# Mutating a nanobody against a Clostridium Se/S carrier-like protein

The target is a putative Se/S carrier protein-like domain-containing protein from Clostridium, and the sequence here may be just one domain of it.

Target sequence: MKFKYLVVLVSNNHSTLLYKNLLRKGCEIDLISAPSNISRGCAKAIRFNESDTAIVVQEIKNNKIIVKGIYRIVNENNSISYVPV

The binder is a 117-residue nanobody (VHH), starting from this sequence: QLQLVESGGGLVQAGGSMRLSCAASGSFPTIYMGWHRQAPGKQRELVAAIVLGLISYDDSVKGRFTISRDNTKNTVYLQMNSLKVEDTAVYYCARDVLRRYRLYEYWGQGTQVTVSS

Backbone model:
């Protein structure tokens, strides 16, 4: 409910950099393994809430973060799905 | 690649309304869609934006302007009501799209909006 978006990163270096910078900016975020139905590898992902979308996008741009995909988290009927943006 | 084409600008009397459209050629995941404006002698400024699903407005246009989108037409709109002479500017649409794992920024060529008293 709190997290509305998921960004899937390509590399651990970029996932760590983005995560650290977002924490420094006061974002409430969660670093997880990318859901298996989205990524067939061992990719990392960051969950973030809607109020932080502008900051997240700005940090991706400013640090030239390589992003595999961005997804909206849909939670309906006790089921979670991910819809590409 | 991706081209942005603005339309709908022109001359309008103060207090009037106008709708700008920005159609995109090409289909990429779009992360940011926004309208910016530049008045003569001034810096380009953000007017309204949609970032993923979050809509924001510059304080000078809140309550008068509305940004919206039609994903089936790949088009972003700016509805401008209660126009003031101070709204006179060249309006540009912009998008950040995810392409080959990177965010790329694209701009339209701009459309003139002139508000007469």
């Amino acid at each position: 409910m709190k997290f509305k978006y998921l960004v899937v990163l390509v590399s651990n270096n970029h996932s760590t950099l983005l995560y650290k910078n977002l924490l420094r900016k006061g974002c409430e975020i969660d670093l997880i393994s990318a859901p298996s139905n989205i990524s067939r590898g061992c990719a990392k992902a960051i969950r973030f809430n809607e109020s932080d979308t502008a900051i997240v996008v700005q940090e991706i741009k400013n640090n030239k973060i390589i992003v595999k995909g961005i997804y909206r988290i849909v939670n309906e009927n006790n089921s979670i799905s991910y819809v590409p943006v | 690649q991706l081209q942005l084409v603005e339309s709908g600008g022109g001359l309008v009397q103060a207090g009037g309304s106008m709708r700008l459209s920005c159609a995109a050629s090409g289909s990429f995941p779009t992360i940011y869609m926004g309208w910016h404006r530049q008045a003569p002698g001034k810096q380009r400024e953000l007017v309204a934006a949609i970032v993923l699903g979050l809509i924001s407005y510059d304080d000078s246009v809140k309550g008068r302007f509305t940004i919206s989108r039609d994903n089936t037409k790949n088009t972003v709109y700016l509805q401008m009501n209660s126009l003031k002479v101070e709204d006179t500017a060249v309006y540009y649409c912009a998008r950040d799209v995810l392409r080959r794992y990177r965010l790329y920024e694209y701009w339209g060529q701009g459309t003139q909006v002139t508000v007469s008293s």

The site takes in the target's helical residues from Thr53 to Lys61, strand residues including Tyr5, Phe48 and Ile70, and loop residues including Glu50, Ile66, Val67 and Val85. The nanobody meets it with its three binding loops, CDR1, CDR2 and CDR3. Numbering runs sequentially along each chain and follows no antibody scheme.

Every structure and every effect on binding below is a computational prediction rather than a measurement. Each design is built on, and compared with, the best one so far, called the current lead.

## Design 1: p.Leu52Ser/p.Leu54Tyr

Problem: Is p.Leu52Ser/p.Leu54Tyr likely to gain or lose affinity?

Solution: It is predicted to lose a great deal. In CDR2, Leu52 rests against the target's Tyr5, Phe48, Thr53, Ile70 and Val85, while the binder's Leu54 only grazes the surface. The mutant cannot be placed confidently on the target. Small, polar serine probably suits that greasy patch poorly, though the tyrosine may contribute.

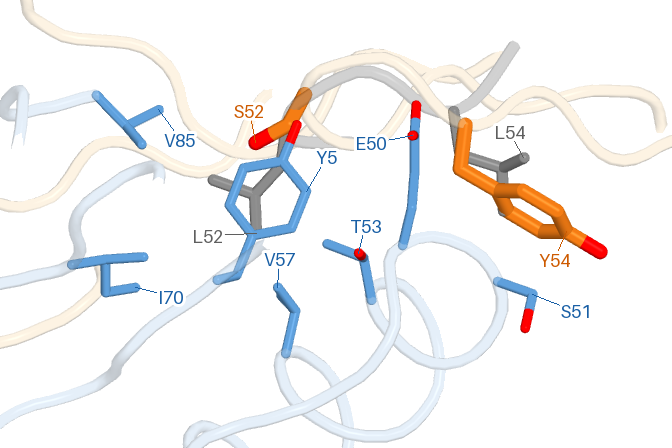
The p.Leu52Ser/p.Leu54Tyr mutations, with old side chains in gray, new ones in orange and target residues, including Tyr5, Glu50 and Ile70, in blue. The close-ups each come from a single predicted structure, whose polar contacts are dashed; the text goes by what most predictions agree on, which may be fewer bonds.

## Design 2: p.Leu98Asp

Problem: Does p.Leu98Asp bind better or worse than the current lead?

Solution: Far worse, according to the prediction. Leu98 in CDR3 lies against the target's Val67, and with aspartate no reliable binding mode emerges. Burying a charge against valine is probably costly.

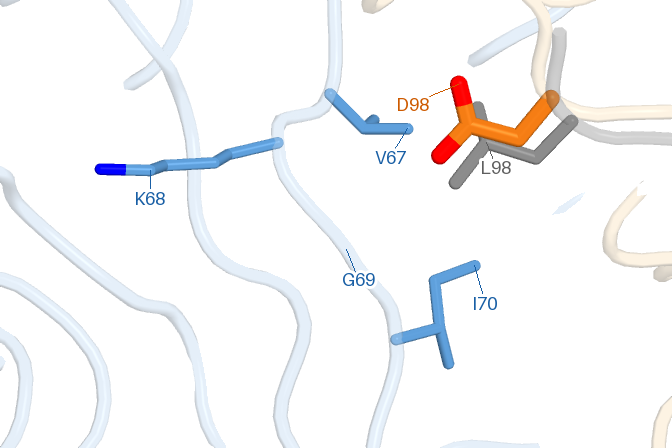
The p.Leu98Asp mutation beside target Val67, Lys68, Gly69 and Ile70.

## Design 3: p.Pro29Tyr/p.Glu105Trp

Problem: Does p.Pro29Tyr/p.Glu105Trp strengthen or weaken the complex?

Solution: It greatly weakens the modelled complex. The binder's Pro29 (CDR1) brushes target Val85, and its Glu105 (CDR3) forms a salt bridge with target Lys61. The mutant's placement is uncertain. Losing either the negative charge or proline's rigidity could be responsible.

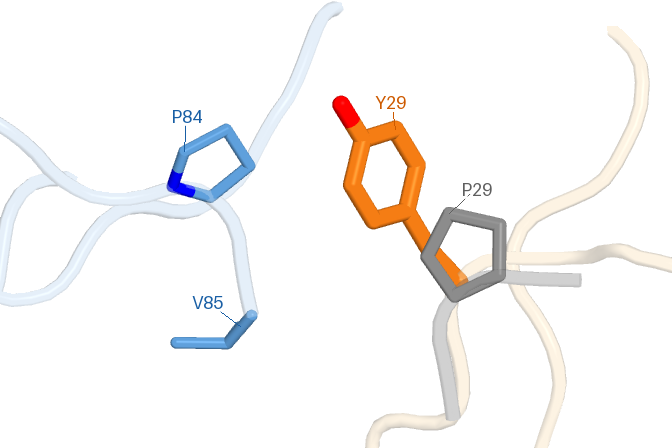
The p.Pro29Tyr mutation near target Pro84 and Val85.

## Design 4: p.Leu52Trp/p.Asp96Gln

Problem: Will p.Leu52Trp/p.Asp96Gln let the binder engage more strongly?

Solution: No, it is expected to engage far less strongly. Tryptophan adds bulk at the hydrophobic patch, while glutamine removes the charge that pairs CDR3's Asp96 with target Lys61. No dependable structure results, and either change could be to blame.

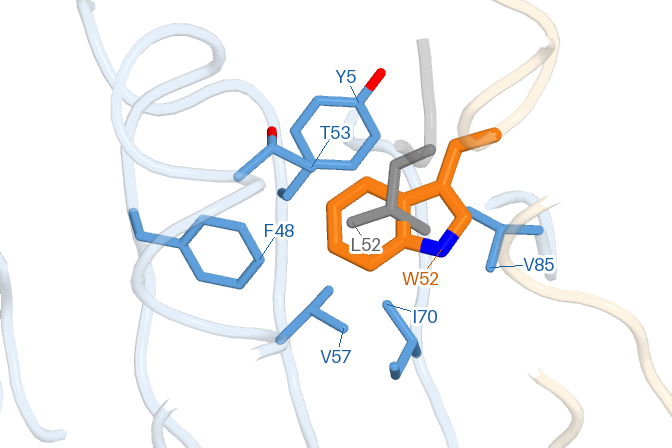
The p.Leu52Trp mutation among target Tyr5, Phe48 and Ile70.

## Design 5: p.Leu52Trp

Problem: Does p.Leu52Trp alone lose or gain affinity?

Solution: Predicted affinity falls sharply. Even with its Asp96 intact, the binder finds no convincing position. Tryptophan is hydrophobic, but its broad ring probably cannot fit where leucine sits.

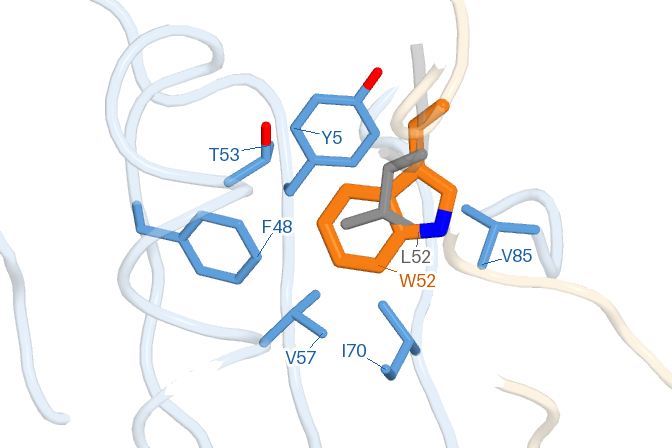
The lone p.Leu52Trp mutation with target Tyr5, Phe48, Val57 and Ile70.

## Design 6: p.Tyr101Met/p.Leu103Ile

Problem: Where does p.Tyr101Met/p.Leu103Ile stand relative to the current lead?

Solution: Ahead in predicted binding, so both CDR3 mutations carry forward. Met101 keeps tyrosine's contacts with target Ile66, Val67 and Lys68, including the backbone-to-backbone hydrogen bond with Val67, but loses target Val10. The binder's Ile103 meets target Ile60 and Lys61, as leucine does. These contacts do not explain the gain, and neither mutation can claim it alone.

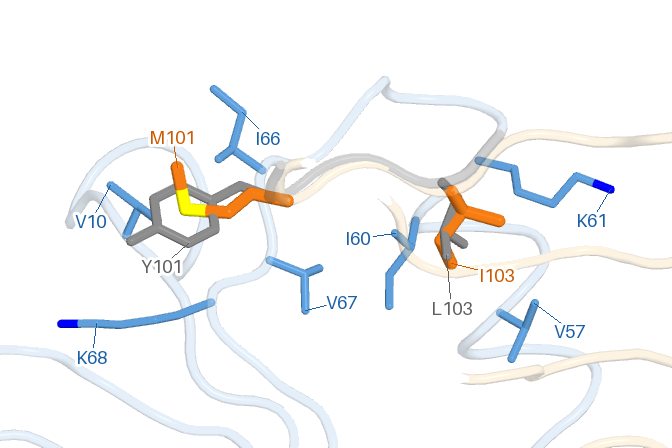
The p.Tyr101Met/p.Leu103Ile mutations against target Ile60, Lys61, Ile66 and Val67.

## Design 7: p.Leu52Asn/p.Met101Leu

Problem: Is affinity likely to rise or fall with p.Leu52Asn/p.Met101Leu?

Solution: It is predicted to fall steeply. There is no trustworthy complex to inspect. Polar asparagine plausibly mismatches the target patch around Phe48 and Ile70, although the change in CDR3 may also hurt.

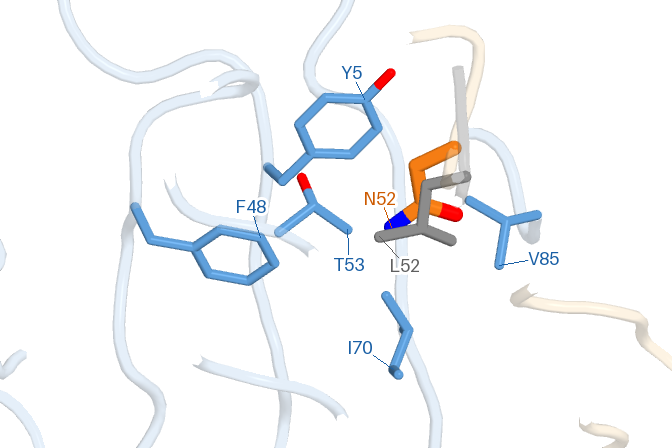
The p.Leu52Asn mutation facing target Tyr5, Phe48 and Ile70.

## Design 8: p.Leu54Lys

Problem: Is p.Leu54Lys a better or worse binder than the current lead?

Solution: Better; predicted binding improves, and the mutation is kept. Leu54 in CDR2 only skims target Glu50, Ser51 and Thr53, whereas lysine settles against Glu50. A positive charge probably suits this acidic neighbor, though no salt bridge is modelled.

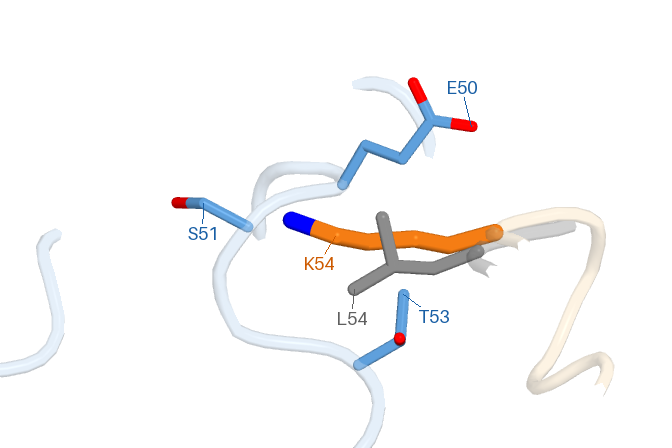
The p.Leu54Lys mutation beside target Glu50, Ser51 and Thr53.

## Design 9: p.Lys54Ile/p.Arg102Phe

Problem: Does p.Lys54Ile/p.Arg102Phe make the complex stronger or weaker?

Solution: Weaker, as computed. Binder position 54 still touches target Glu50, and position 102 in CDR3 still touches target Ile66, but binder Leu98 loses a contact with target Gly69. Removing the charge near Glu50 may matter, though the phenylalanine's effect cannot be separated out.

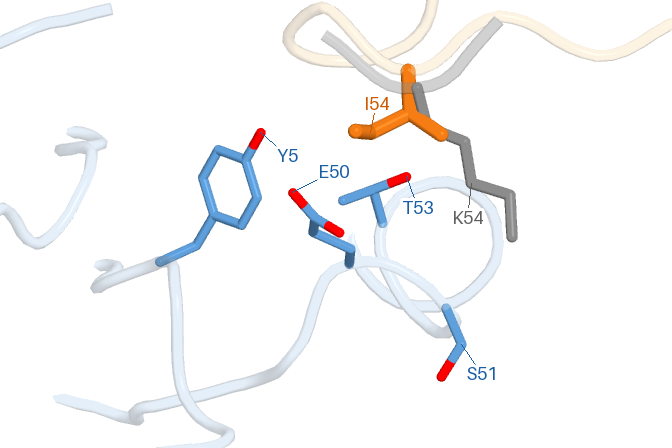
The p.Lys54Ile mutation near target Tyr5, Glu50 and Thr53.

## Design 10: p.Leu52Val/p.Ile103Gln

Problem: Will p.Leu52Val/p.Ile103Gln give the binder a firmer hold?

Solution: No, the predicted hold is weaker. The shorter valine no longer reaches target Phe48 or Ile70 and loses a backbone hydrogen bond to Tyr5. The glutamine hydrogen-bonds to the backbone of target Lys61 but gives up Ile60. Both mutations shed hydrophobic contact, which the new bond apparently cannot repay.

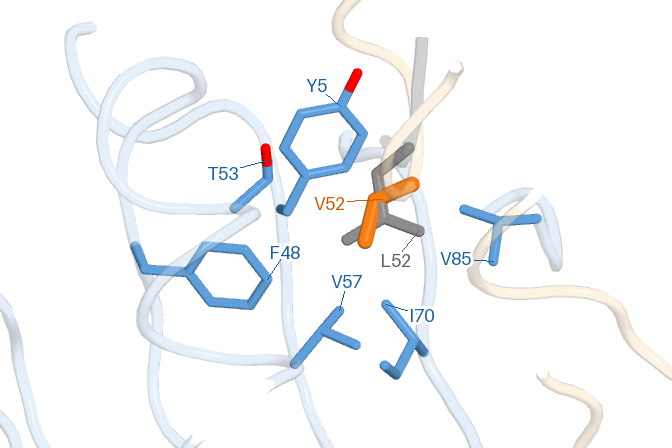
The p.Leu52Val mutation with target Tyr5, Phe48, Ile70 and Val85.

## Design 11: p.Thr30Ile/p.Met33Asp

Problem: Does p.Thr30Ile/p.Met33Asp gain or lose affinity against the current lead?

Solution: It makes a large predicted gain, and both CDR1 mutations carry forward. Neither original residue has a steady target contact; afterward, Ile30 just grazes target Val85 and Asp33 still has none. Elsewhere, binder Val51, Leu52 and Glu105 gain packing with target Ala54, Val57 and Lys61 respectively, while binder Ile31 loses target Ile70. The effect may be indirect, with one or both mutations adjusting how the loops sit.

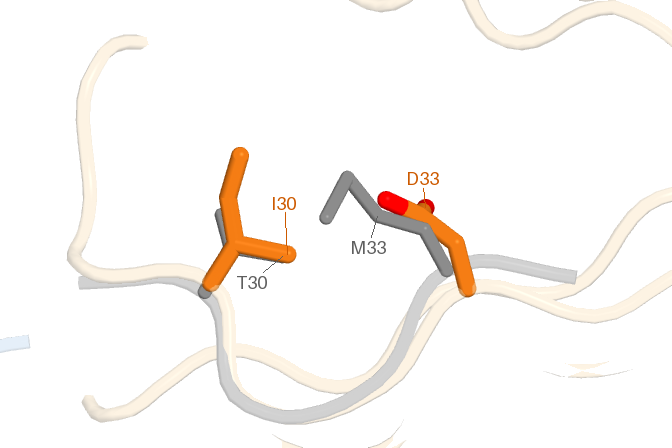
The p.Thr30Ile/p.Met33Asp mutations, with no target residue close enough to draw.

## Design 12: p.Pro29Leu/p.Met101Leu

Problem: How does p.Pro29Leu/p.Met101Leu place against the current lead?

Solution: Far behind in predicted binding. Binder Leu29 retains proline's contact with target Val85, and binder Leu101 retains methionine's with target Ile66, Val67 and Lys68. The contacts leave the drop unexplained, though a looser CDR1 is one possibility.

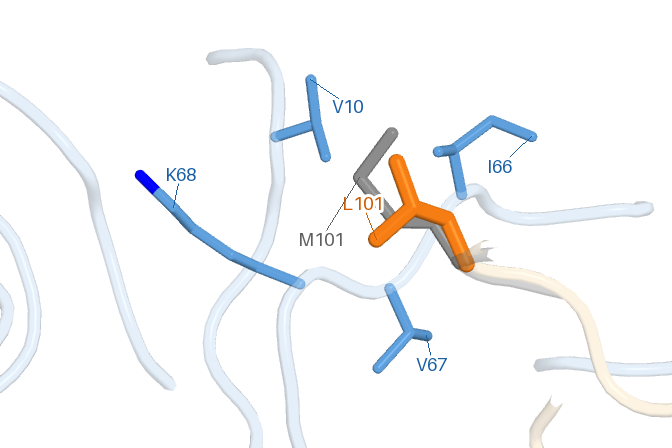
The p.Met101Leu mutation beside target Val10, Ile66, Val67 and Lys68.

## Design 13: p.Lys54Arg

Problem: Is p.Lys54Arg likely to gain or lose affinity?

Solution: Likely neither; predicted affinity holds, and the current lead keeps lysine. Arginine preserves the contact with target Glu50 and adds one with Ser51, including a hydrogen bond to its backbone. The shared positive charge may matter more than these extras.

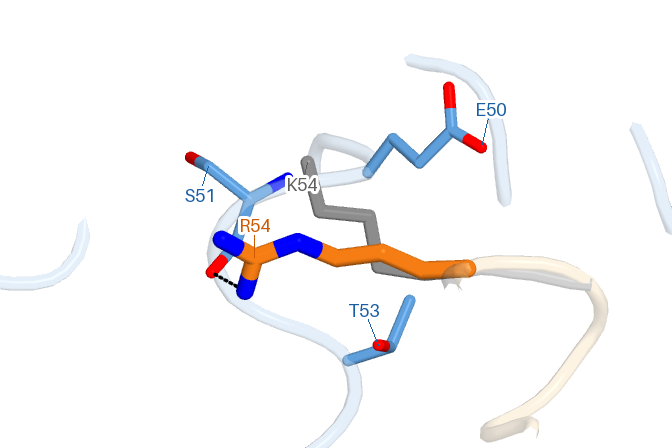
The p.Lys54Arg mutation near target Glu50, Ser51 and Thr53.

## Design 14: p.Ile31Phe

Problem: Does p.Ile31Phe strengthen or weaken the complex?

Solution: It is predicted to weaken it. Ile31 in CDR1 leans on target Val57, and phenylalanine reaches Ile70 as well, but binder Glu105 loses its packing against target Lys61. The larger ring may nudge the rest of the interface out of place.

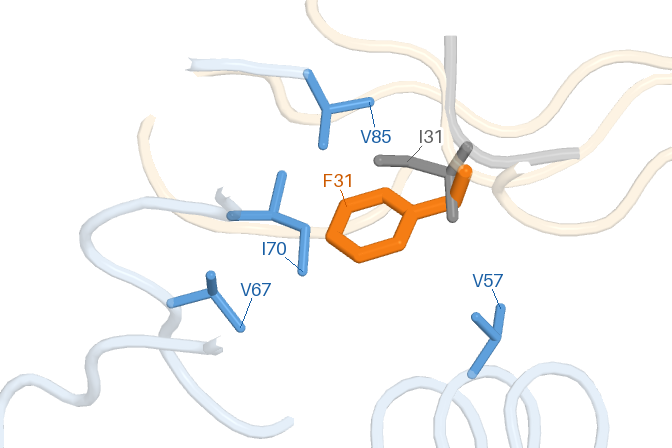
The p.Ile31Phe mutation among target Val57, Val67, Ile70 and Val85.

## Design 15: p.Gly53Met/p.Met101Tyr

Problem: Will p.Gly53Met/p.Met101Tyr make the binder engage more strongly?

Solution: No, modelled engagement weakens. Gly53 in CDR2 lightly touches target Tyr5 and Glu50; methionine there makes a backbone hydrogen bond to Tyr5 and reaches target Arg72. However, binder Val51 and Leu52 lose their backbone hydrogen bonds to target Thr53 and Tyr5, and Leu52 leaves target Val57. Contacts at binder position 101 persist, so a disturbed CDR2 is a plausible but unproven cause.

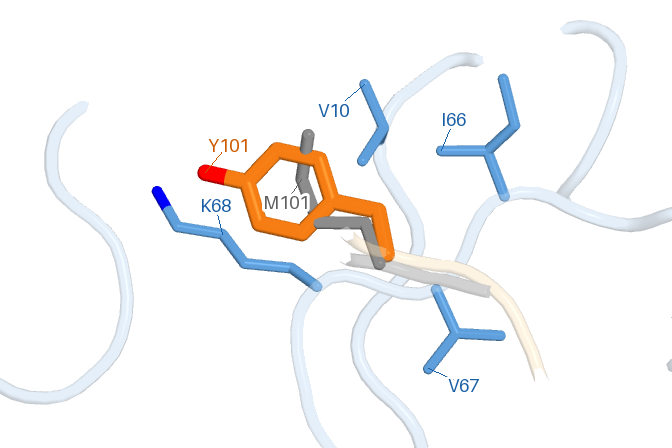
The p.Met101Tyr mutation with target Val10, Ile66, Val67 and Lys68.

## Design 16: p.Pro29Arg/p.Met101His

Problem: Does p.Pro29Arg/p.Met101His add affinity or cost it?

Solution: It costs predicted affinity. Arginine trades proline's packing against target Val85 for a hydrogen bond to that residue's backbone, while histidine keeps methionine's contacts. Both replacements are more polar, which may suit their largely hydrophobic neighbors less well.

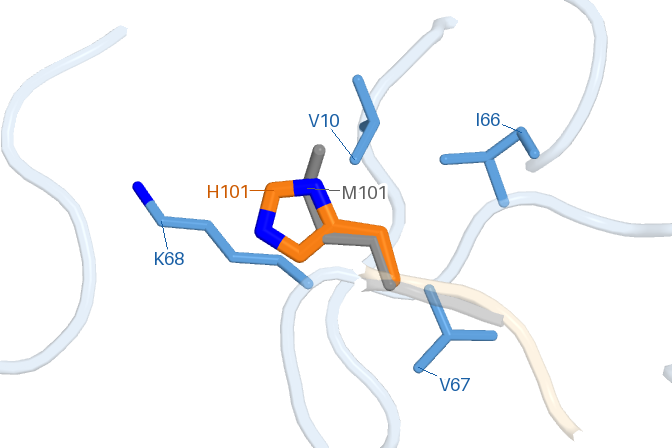
The p.Met101His mutation against target Ile66, Val67 and Lys68.

## Design 17: p.Met101Lys

Problem: Where does p.Met101Lys stand relative to the current lead?

Solution: Behind it in computed binding. Lysine keeps the contacts with target Ile66 and Val67 and the backbone hydrogen bond, but no longer touches target Lys68. Repulsion between the two positive charges is a reasonable explanation.

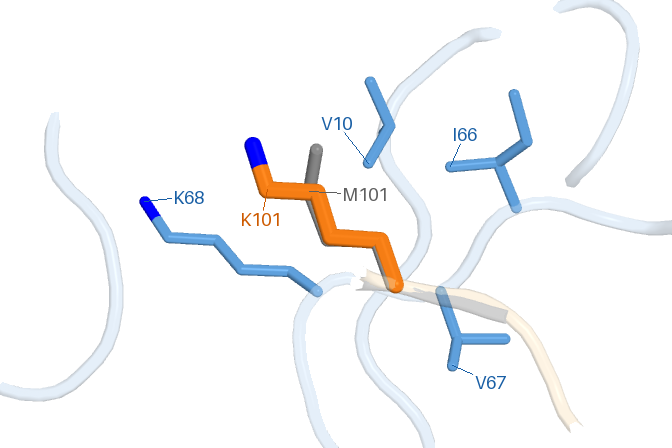
The p.Met101Lys mutation near target Ile66, Val67 and Lys68.

## Design 18: p.Val51Thr/p.Met101Ile

Problem: Is p.Val51Thr/p.Met101Ile likely to raise or lower affinity?

Solution: It is expected to lower it greatly. Threonine in CDR2 keeps valine's contacts with target Thr53, Ala54 and Val57, but brings a hydroxyl to a mostly nonpolar spot. Isoleucine loses target Lys68, and binder Arg102 loses target Ile66. The added polarity, the branched side chain at 101 or both could be responsible.

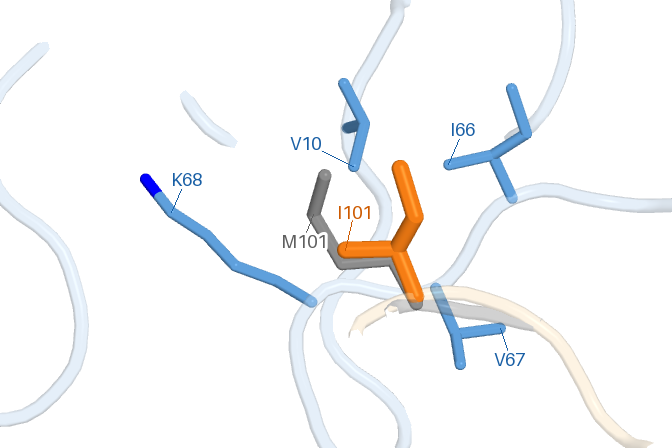
The p.Met101Ile mutation beside target Val10, Ile66, Val67 and Lys68.

## The resulting nanobody

The best overall is design 11, which carries p.Thr30Ile/p.Met33Asp/p.Leu54Lys/p.Tyr101Met/p.Leu103Ile. It is predicted to bind far better than the start, and its interface is modelled with confidence.

Final sequence: QLQLVESGGGLVQAGGSMRLSCAASGSFPIIYDGWHRQAPGKQRELVAAIVLGKISYDDSVKGRFTISRDNTKNTVYLQMNSLKVEDTAVYYCARDVLRRMRIYEYWGQGTQVTVSS

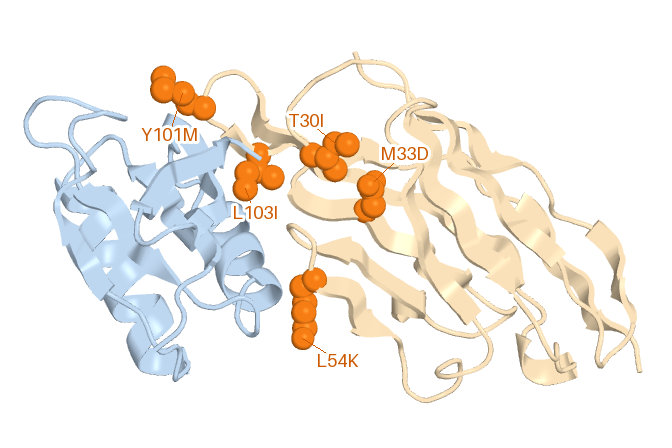
The whole final complex, with the target in pale blue, the binder in pale orange and side chains that differ from the start as orange spheres.

## What this target wants from a binder

The predictions favor a hydrophobic center of closely fitted, moderately sized side chains. Binder Leu52 covers the target patch around Tyr5, Phe48 and Ile70, while binder Val51 and Ile31 meet target Val57. Every design replacing Leu52 falls behind, although only tryptophan is tested alone.

In CDR3, they favor nonpolar Leu98 against target Val67, flexible Met101 along target Ile66 to Lys68, and Ile103 against target Ile60. Charges do best beside opposite charges: binder Asp96 and Glu105 pair with target Lys61, though neither is tested alone, and lysine or arginine at binder position 54 suits target Glu50. In CDR1, the predictions support keeping Pro29 and taking Ile30 and Asp33 together, despite that pair's scant contact with the target.

They argue against aromatic bulk at binder positions 31 and 52, a negative charge at 98 and a positive one at 101. More tentatively, they discourage polar side chains at 51 and 52, and new contacts that come at the expense of CDR2's backbone hydrogen bonds.